User: What is this target, and where does the binder sit on it?
Target: MNTSPATPLPEPSSAPSSGSLPAAPSLADALRAAFRRVYDPEFGVSVEDLGLIYDIRVDAGGQVVIEMTLTSMYCPAGEVILAGVQSAAEAVPGITGAEVSLVWTPAWTPDRLSMEARRQLGWDDPPLRP
Starting binder: SEEALIELLAESMLHLMENLRENGYLSDEDYEEFADEFRERFEELRRQGKSYEEFRELHRRFFFKVIRQALRNKARQERR

The two are predicted to dock like this:
């Protein structure tokens, strides 16, 4: 007769669940795909392809924090871009809320441009053939 | 106001170039040459009474010009 109950420790999921989980591949992929449709109106290039999205953290409840920047602190379209990113994130199935965090450190640098952005800006492609 | 937006475009470009200089993507000489050219072109458009859209186009063209030089400078640094 051994009913030595292990009181099962009810935690330790509390620590991982209290922090931001790494974004699931499909949800993070869906968010980045949504951000490819949010355009910087000055350049006609998406915020994703400009490399403005520094980090995406999604918790278990579908709340997301998006850390991003702009190419300059004085960007006239900054508010439109931030609103577009928030709206696009909120529209992704599985997201229950979004917070956009604008940061200036590290400063944006052009090595963050995607290959698609570089192609659209004409660096990696020859001039259009006639 | 349209004038306020035009001023932000100018400040945006100069701030970008300053960041690139501070992070080693533009030399002091590159910065000074680009900043001088940008200010001259901006003031020319202002004297001509050009629309906000024409300032946006100049801003976009200069962005491409500056970024191309910054990336070329960085590539030379890293390959040498």
């Amino acid at each position: 007769m051994n009913t030595s109950p292990a009181t099962p420790l009810p935690e330790p999921s509390s620590a991982p669940s209290s922090g931001s989980l790494p974004a699931a591949p499909s949800l993070a992929d869906a968010l980045r795909a949504a951000f490819r449709r949010v355009y910087d109106p000055e350049f006609g290039v998406s915020v994703e392809d400009l490399g403005l999205i520094y980090d995406i953290r999604v918790d278990a409840g579908g709340q997301v924090v998006i850390e991003m920047t702009l190419t300059s602190m004085y960007c006239p379209a900054g508010e439109v871009i931030l609103a577009g990113v928030q709206s696009a994130a909120e529209a992704v199935p599985g997201i229950t809320g979004a917070e956009v965090s604008l940061v200036w450190t590290p400063a944006w640098t052009p090595d963050r441009l995607s290959m698609e952005a570089r192609r659209q800006l004409g660096w990696d492609d020859p001039p259009l053939r006639p | 106001s349209e004038e306020a937006l035009i001023e932000l475009l100018a400040e945006s470009m100069l701030h970008l170039m300053e960041n690139l200089r501070e992070n080693g993507y533009l030399s002091d000489e590159d910065y000074e040459e680009f900043a001088d050219e940008f200010r001259e072109r901006f003031e020319e458009l202002r004297r001509q009474g050009k629309s906000y859209e024409e300032f946006r186009e100049l801003h976009r063209r200069f962005f491409f010009k500056v970024i191309r030089q910054a990336l070329r400078n960085k590539a030379r640094q890293e390959r040498r």

Advisor: The target is a metal-sulfur cluster biosynthesis protein from Opitutaceae, and the sequence may be only one domain of it. The site is mostly loops: Glu42 and Phe43, the stretch from Thr71 to Pro76, Trp108 and Thr109, and Trp123. Short helical parts add Pro110, Asp111, Arg118 and Leu121. So it offers greasy and aromatic surface, edged by the acids Glu42 and Asp111. The binder is an 80-residue helical minibinder. Its helix 1 lies along Ser72 to Pro76 and on to Pro110, while its helix 3 runs from Glu42 to Trp123. No binding has been measured here; structures and effects alike are computed.

User: My supervisor wants this checked: is the E11I + S12N + Y25E + R56I version a better binder than the template, the starting design?

Advisor: No, it is predicted to be a far poorer one, so the template stays. In the template, binder Glu11 and Ser12 in helix 1 touch the target's Tyr74, and Ser12's backbone hydrogen-bonds to Ser72. Tyr25, in a loop, packs on Thr109 and Pro110 and hydrogen-bonds to Asp111. Arg56 in helix 3 forms a salt bridge with Glu42. The mutant has no reliable modelled pose, so its new contacts can't be read. One likely factor is charge: Y25E puts an acid where the target has Asp111, and R56I removes Glu42's partner.

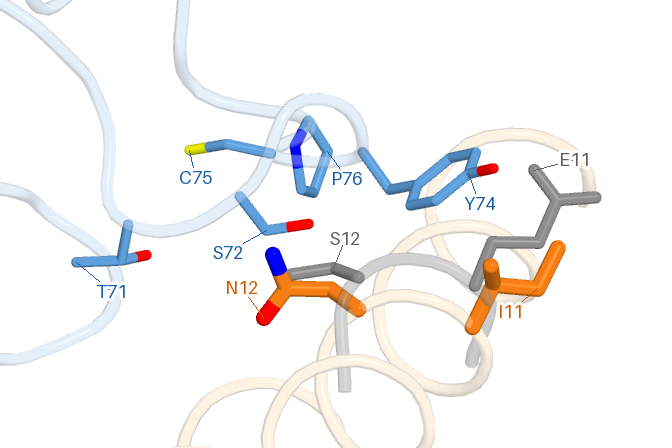
Close-up of S12N and E11I near target residues Ser72, Tyr74 and Pro76, with the old side chains gray, the new ones orange and the target's residues blue. Each close-up shows one of several predicted models, with close polar atoms joined by dashes; the description keeps to bonds found in a majority of the models.

User: Does binding get worse or better with the S12V + H59Y + R68E mutant?

Advisor: Much worse, most likely; the template is unchanged. Before the change, binder His59 packs on the target's Phe43 and Arg68 packs on Trp123, both from helix 3, while Ser12 sits by Tyr74. Again the model finds no placement it can trust. The contacts therefore don't explain the result, and the three changes can't be told apart.

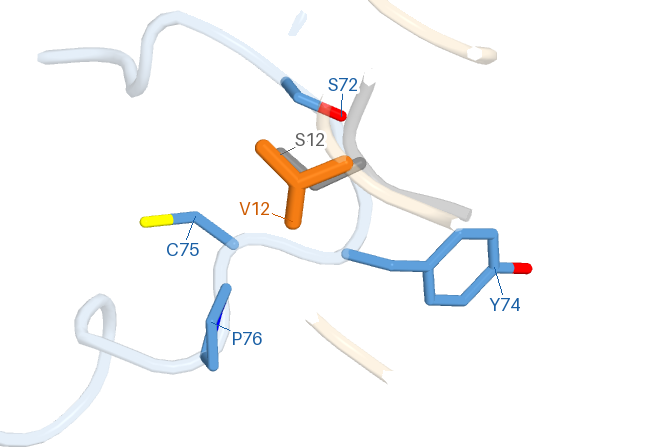
Close-up of S12V beside target residues Ser72, Tyr74, Cys75 and Pro76.

User: Tighter or looser binding after S12F + H15L + Y52M + R60S?

Advisor: Much looser, by prediction, and the template stands. Binder His15, in helix 1, hydrogen-bonds to the target's Ser72 and to the backbone of Met73; leucine's side chain can do neither. Arg60 packs on Phe43, and Tyr52 only grazes Glu42 and Pro76. With no dependable pose for the mutant, the lost polar contacts at 15 are a plausible cause, not a proven one.

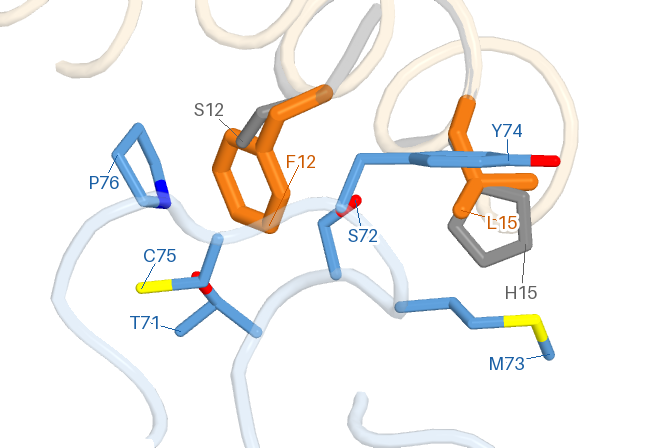
Close-up of S12F and H15L, laid onto the earlier design's pose, near target residues Ser72, Met73 and Tyr74.

User: For my report I need a short answer: what is the expected effect of L9E + E11M + H59R on binding?

Advisor: Expected to have about no effect, so the template is kept. Binder Glu9 still packs on the target's Pro76 but now lies close to Glu42, another acid. Met11 keeps the contact with Tyr74. Arg59 trades Phe43 for a salt bridge with Glu42. Perhaps that attraction offsets the repulsion from Glu9, though the trial can't separate them.

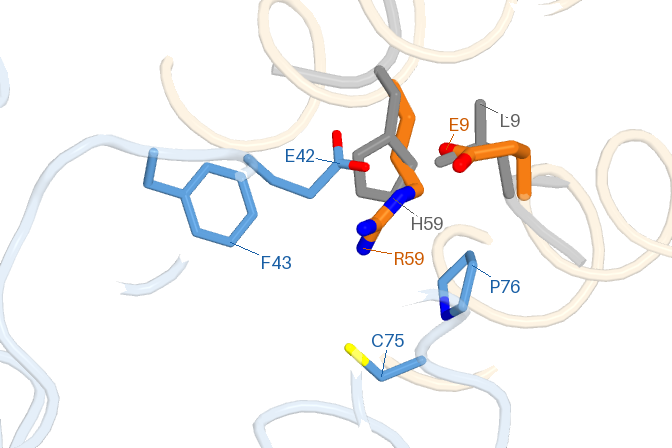
Close-up of H59R and L9E near target residues Glu42, Phe43 and Pro76.

User: Predict the consequence of L5F + Y25L + F64Y for target engagement.

Advisor: Probably weaker engagement, and the template remains. Binder Phe5, near the start of helix 1, gains packing on the target's Pro76, and Tyr64 in helix 3 still covers Leu121. Leu25 keeps Thr109 and Pro110 but loses tyrosine's hydrogen bond to Asp111. That lost polar contact may contribute, since a leucine side chain can't replace it.

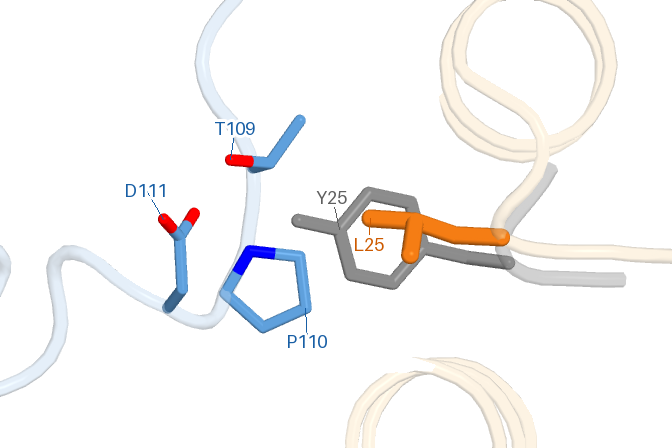
Close-up of Y25L beside target residues Thr109, Pro110 and Asp111.

User: The supervisor's question again: is the Y25F + R56L + R60E version a better binder than the template?

Advisor: No, a poorer one, by prediction; the template holds. Binder Phe25 packs on the target's Thr109, Pro110 and Asp111, yet has no hydroxyl for the hydrogen bond. Leu56 still rests on Glu42 but gives up both the salt bridge and the hydrogen bond to Pro41's backbone. Glu60 still packs on Phe43. Lost polar and charged contacts at 25 and 56 are the likeliest reason, with their shares unknown.

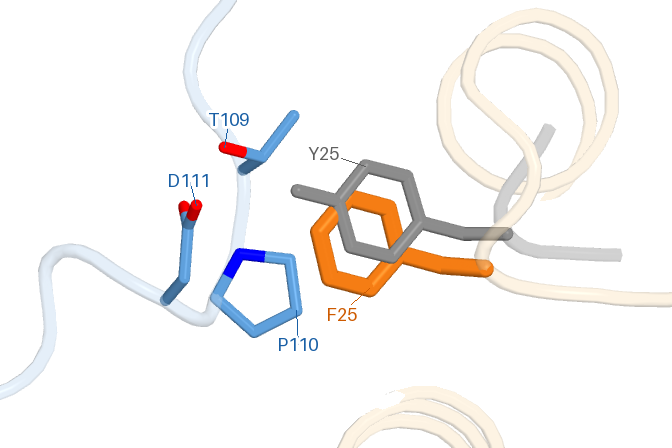
Close-up of Y25F beside target residues Thr109, Pro110 and Asp111.

User: Does binding get worse or better with the H15E + L20Q + R56E + R68N mutant?

Advisor: Much worse, most likely, so the template carries on. Binder Leu20, late in helix 1, packs on the target's Pro110; His15 bonds to Ser72; Arg56 pairs with Glu42; Arg68 covers Trp123. No trustworthy pose emerges for the mutant. R56E sets acid against acid at Glu42, a probable handicap, but the effect of H15E can't be judged in this company.

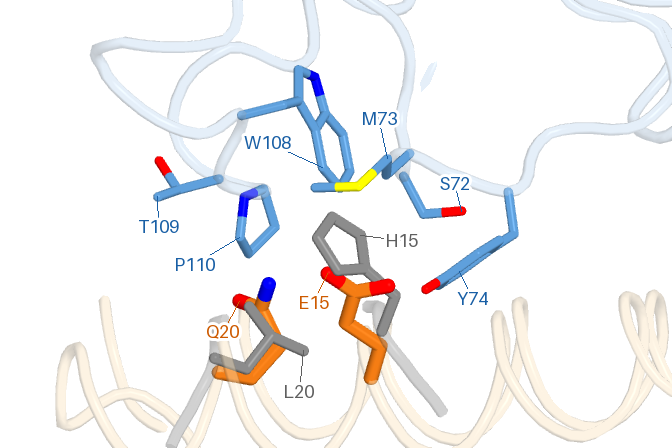
Close-up of H15E and L20Q near target residues Ser72, Met73, Trp108 and Pro110.

User: Tighter or looser after L8W + H15V + A70L?

Advisor: Much looser, as modelled, and the template is unchanged. Binder Leu8 packs on the target's Pro76 from helix 1, and Ala70 in helix 3 lightly touches Pro110. All three changes alter size or polarity, and valine at 15 can't make histidine's side-chain hydrogen bonds. The mutant's pose is too uncertain to say more.

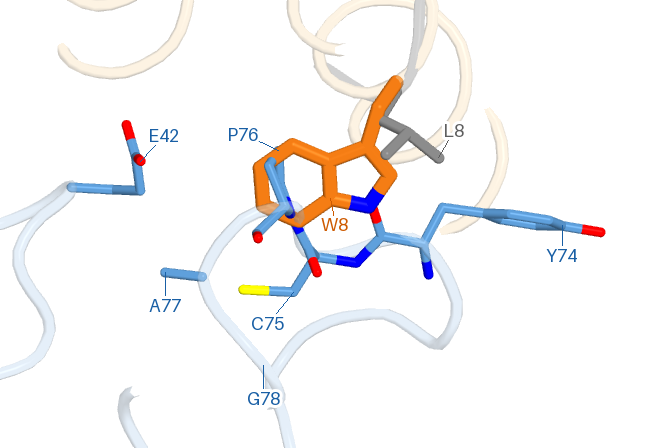
Close-up of L8W, laid onto the earlier design's pose, near target residues Glu42, Tyr74 and Pro76.

User: In short, for the report: what is the expected effect of L20I + Y52F + F63H on binding?

Advisor: Expected to diminish it greatly; the template stays. Binder Phe63, in the middle of helix 3, packs on the target's Phe43, Thr71 and Trp108. Histidine is smaller and more polar, which probably suits that greasy pocket less well. L20I and Y52F are milder changes, but without a confident pose none can be cleared or blamed.

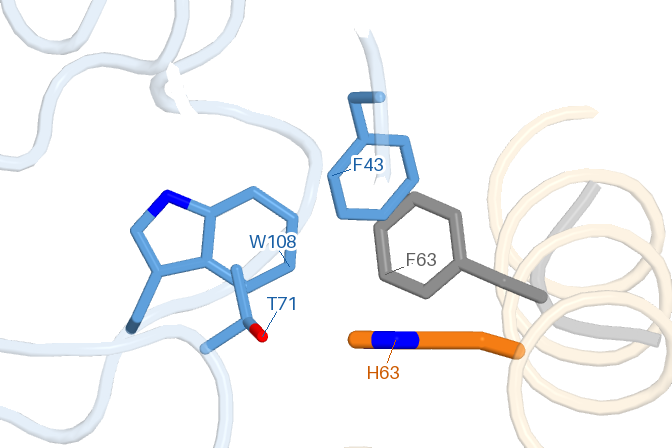
Close-up of F63H beside target residues Phe43, Thr71 and Trp108.

User: Predict the consequence of S12A + N23L + H59R for target engagement.

Advisor: Probably stronger engagement, so this mutant becomes the template. Binder Ala12 keeps both the backbone hydrogen bond to the target's Ser72 and the packing on Tyr74. Leu23, at the end of helix 1, only grazes Ala107 and Thr109. Arg59 holds on to Phe43 and adds a salt bridge with Glu42. That opposite-charge pairing is the clearest gain, though the three changes came together.

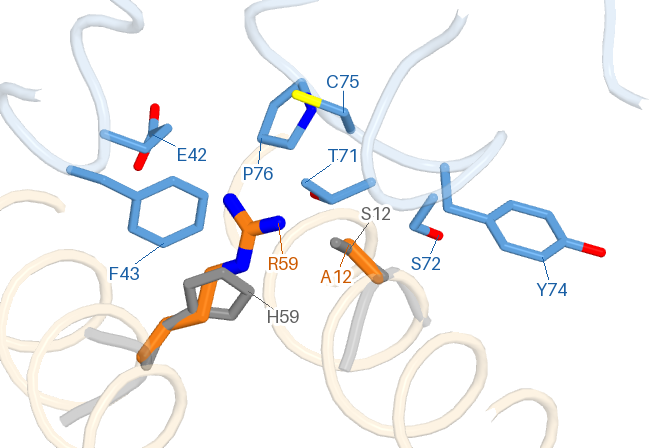
Close-up of S12A and H59R near target residues Glu42, Phe43, Ser72 and Tyr74.

User: Is the L5P + Y25L + R60Y + F63Q version a better binder than this new template?

Advisor: No, a far poorer one, according to the predictions; the template stays. Binder Tyr25 and Phe63 hold the target's Pro110 and Trp108 respectively, and Arg60 packs on Glu42 and Phe43. The mutant lacks a reliable pose. Proline commonly disrupts helices, so L5P may harm helix 1 itself, while F63Q swaps an aromatic ring for a polar chain.

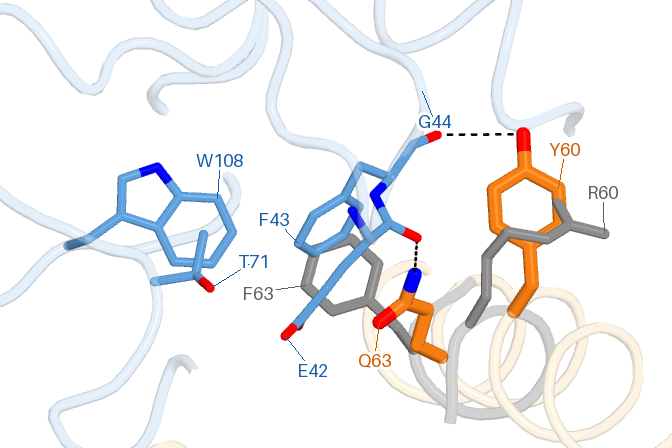
Close-up of F63Q and R60Y near target residues Glu42, Phe43, Thr71 and Trp108.

User: Does binding get worse or better with the A12W + R59F + L71F mutant?

Advisor: Much worse, most likely, and the template is kept. Binder Trp12 spreads over the target from Glu42 to Pro76 and hydrogen-bonds to Thr71, but the backbone bond to Ser72 goes. Phe59 keeps Phe43 and loses the salt bridge with Glu42. Phe71, near the end of helix 3, swaps Pro110 for Arg118. More contact evidently doesn't ensure a better prediction; tryptophan's bulk may be poorly tolerated at 12.

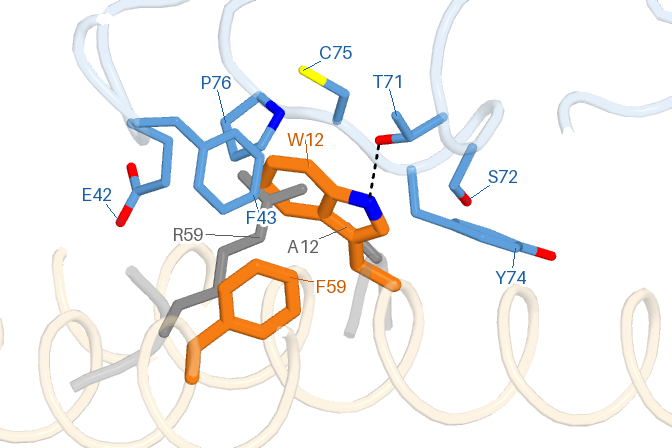
Close-up of A12W and R59F near target residues Glu42, Phe43, Ser72 and Tyr74.

User: Tighter or looser after L8S + L20Q + R56H + A75E?

Advisor: Looser, by prediction; no change of template. Binder Ser8 keeps the target's Pro76 but drops Tyr74, and Gln20 hardly reaches Pro110. His56 still hydrogen-bonds to the backbone of Pro41 and adds Glu42's. Glu75 finds no lasting contact. Two greasy side chains became polar over greasy surface, which probably costs more than the new hydrogen bond returns.

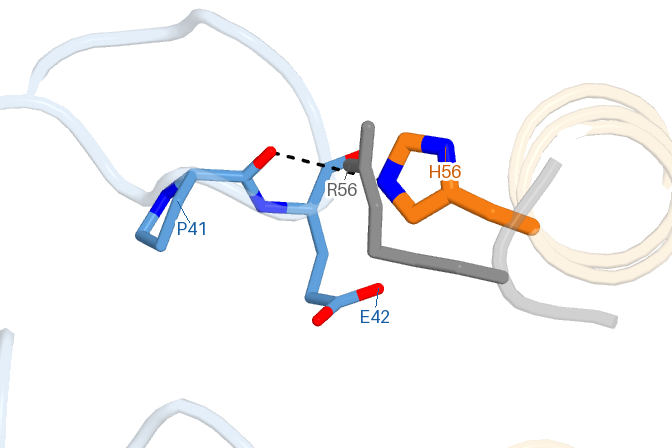
Close-up of R56H beside target residues Pro41 and Glu42.

User: For the report: what is the expected effect of A12S + R60I + A70D on binding?

Advisor: Expected to diminish it greatly, so the template stands. Binder Ser12 and Ile60 keep their predecessors' contacts. Asp70 packs on the target's Pro110 but comes close to Asp111, and Leu71 loses Pro110. Repulsion between the two acids is a reasonable suspect, although A12S and R60I may contribute.

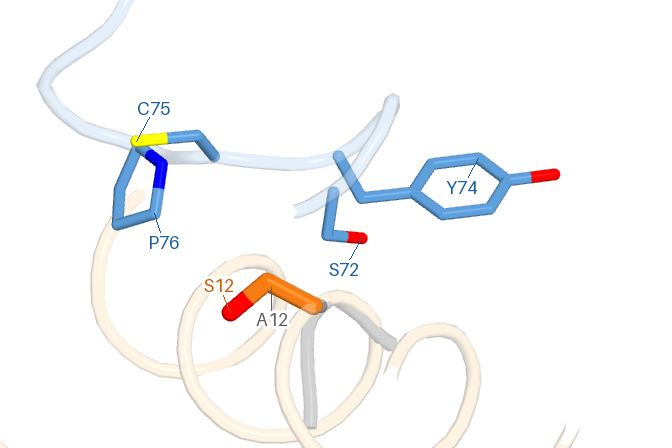
Close-up of A12S beside target residues Ser72, Tyr74, Cys75 and Pro76.

User: Predict the consequence of L8V + A12L + Y52L for target engagement.

Advisor: Probably much weaker engagement; the template is unchanged. Binder Val8 loses the target's Pro76. Leu12 gains it but gives up the backbone hydrogen bond to Ser72. Nearby, Leu9 loses Pro76, Glu11 loses Tyr74 and His15 loses its bond to Ser72. The larger side chain at 12 may unsettle helix 1, though L8V could share the blame.

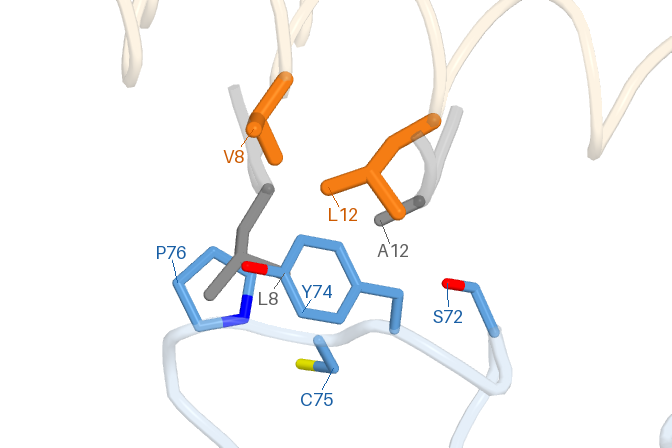
Close-up of A12L and L8V near target residues Ser72, Tyr74 and Pro76.

User: Is the Y25K + F64S + R68Q + A75F version a better binder than the template?

Advisor: No, a poorer one, by prediction, and the template remains. Binder Lys25 makes a salt bridge with the target's Asp111 but leaves Thr109 and Pro110. Ser64 hydrogen-bonds to Asp125 and to Leu121's backbone, in place of phenylalanine's packing on Leu121. Gln68 shifts its bond from Leu121's backbone to Gly122's, and Phe75 touches nothing steadily. The new polar contacts probably don't repay the lost aromatic packing.

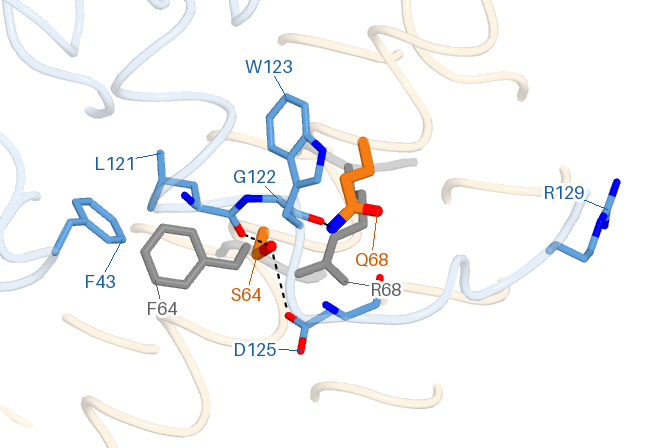
Close-up of F64S and R68Q near target residues Leu121, Gly122, Trp123 and Asp125.

User: Does binding get worse or better with the R60I + F63L + R72Q mutant?

Advisor: Worse, most likely; the template holds. Binder Leu63 keeps the target's Phe43 but leaves Thr71 and Trp108, and Ile60 keeps Glu42 but leaves Phe43. Gln72 loses a faint touch on Trp123. Leucine is smaller than phenylalanine and has no ring, which may explain the lost cover at 63.

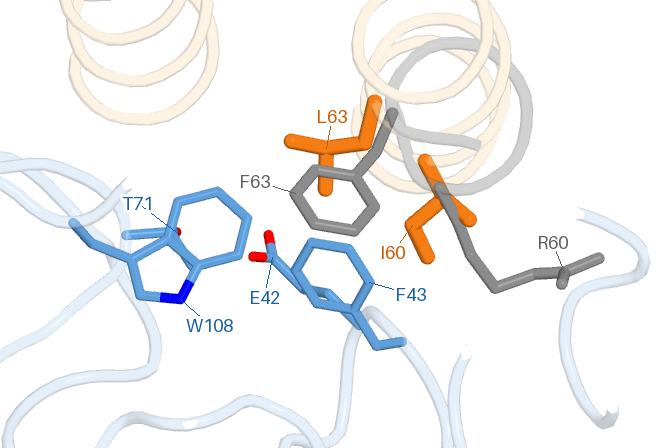
Close-up of F63L and R60I near target residues Glu42, Phe43, Thr71 and Trp108.

User: Tighter or looser after L8M + E11M + H15E + F62D?

Advisor: Tighter, by prediction, so this mutant is the new template. Binder Met8 and Met11 keep their predecessors' contacts with the target's Tyr74, and Met8 keeps Pro76. Glu15 still hydrogen-bonds to Ser72 and now also to Met73's backbone. Asp62 has no steady contact, while Ile67 in helix 3 newly reaches Trp123. The extra hydrogen bond at 15 may help, but nothing isolates it.

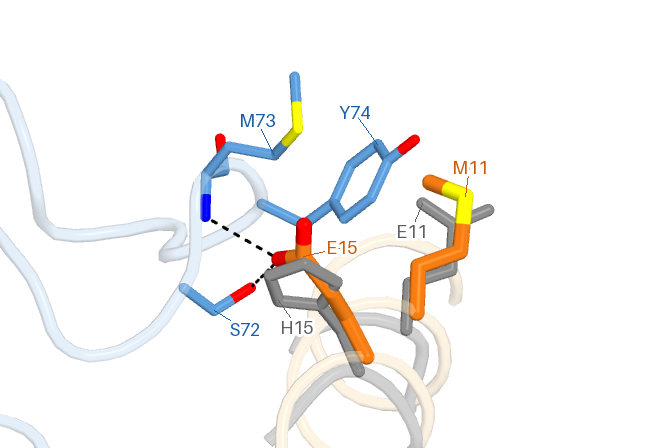
Close-up of H15E and E11M beside target residues Ser72, Met73 and Tyr74.

User: And for the report: what is the expected effect of R56M + R59Y + F63Y + I67F on binding?

Advisor: Expected to diminish it greatly; the template stays. Binder Phe67 gains the target's Phe43, Leu113 and Leu121 but loses Trp123. Tyr59 loses all steady contact, including the salt bridge with Glu42. Tyr63 keeps only Phe43, and Met56 rests on Glu42 without arginine's charge. Losing positive charge beside Glu42 probably outweighs the wider packing at 67.

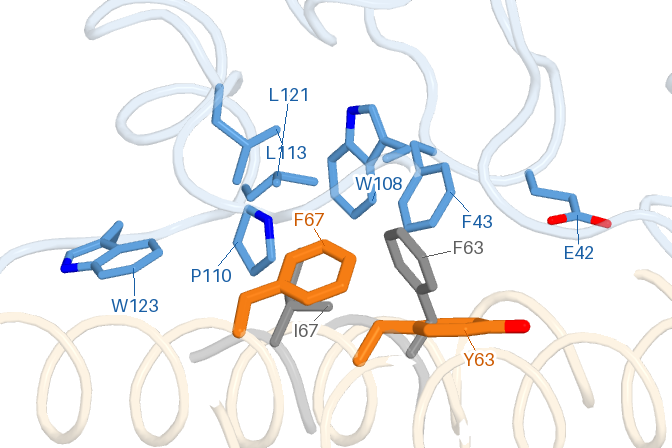
Close-up of I67F and F63Y near target residues Phe43, Trp108, Pro110 and Trp123.

User: Which design is best overall, then?

Advisor: The L8M + E11M + H15E + F62D mutant, which also carries S12A + N23L + H59R. It is predicted to bind better than the starting design, with a confident modelled interface.
Best design: SEEALIEMLAMAMLELMENLRELGYLSDEDYEEFADEFRERFEELRRQGKSYEEFRELRRRDFFKVIRQALRNKARQERR

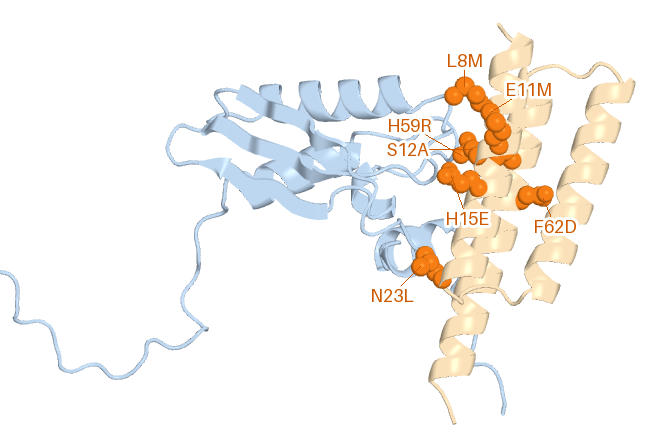
The whole final complex, with the target pale blue, the binder pale orange and the side chains that differ from the start shown as orange spheres.

User: What does this target want from a binder?

Advisor: The predictions favor greasy helix faces with well-placed charge at the edges. Most changes came in groups, so these are leanings, not rules.

In helix 1, keep medium-sized greasy side chains at 8 and 20, for the target's Tyr74 and Pro76 and for Pro110. Methionine does well at 8 and is accepted at 11. Position 12 favors small alanine: valine, leucine, phenylalanine and tryptophan all appear in much weaker mutants. Position 15 wants a hydrogen-bonding side chain for Ser72 and Met73; glutamate appears in both a much weaker mutant and the best design, so its neighbours matter.

In the loop, keep Tyr25, which both packs on Pro110 and hydrogen-bonds to Asp111. Leucine, phenylalanine, lysine and glutamate all come with weaker predictions.

In helix 3, keep arginine at 56 and 59 to face Glu42, and at 60 beside Phe43. Keep phenylalanine at 63 for Phe43, Thr71 and Trp108, and at 64 for Leu121. Isoleucine at 67 and leucine at 71 cover Pro110 and Trp123, and Lys74 can pair with Asp111.

Avoid placing acids against Glu42 or Asp111, polar side chains over the greasy patches, and bulk at 12. Don't judge a change by its number of contacts alone: some mutants gain many and are still predicted to bind far less well.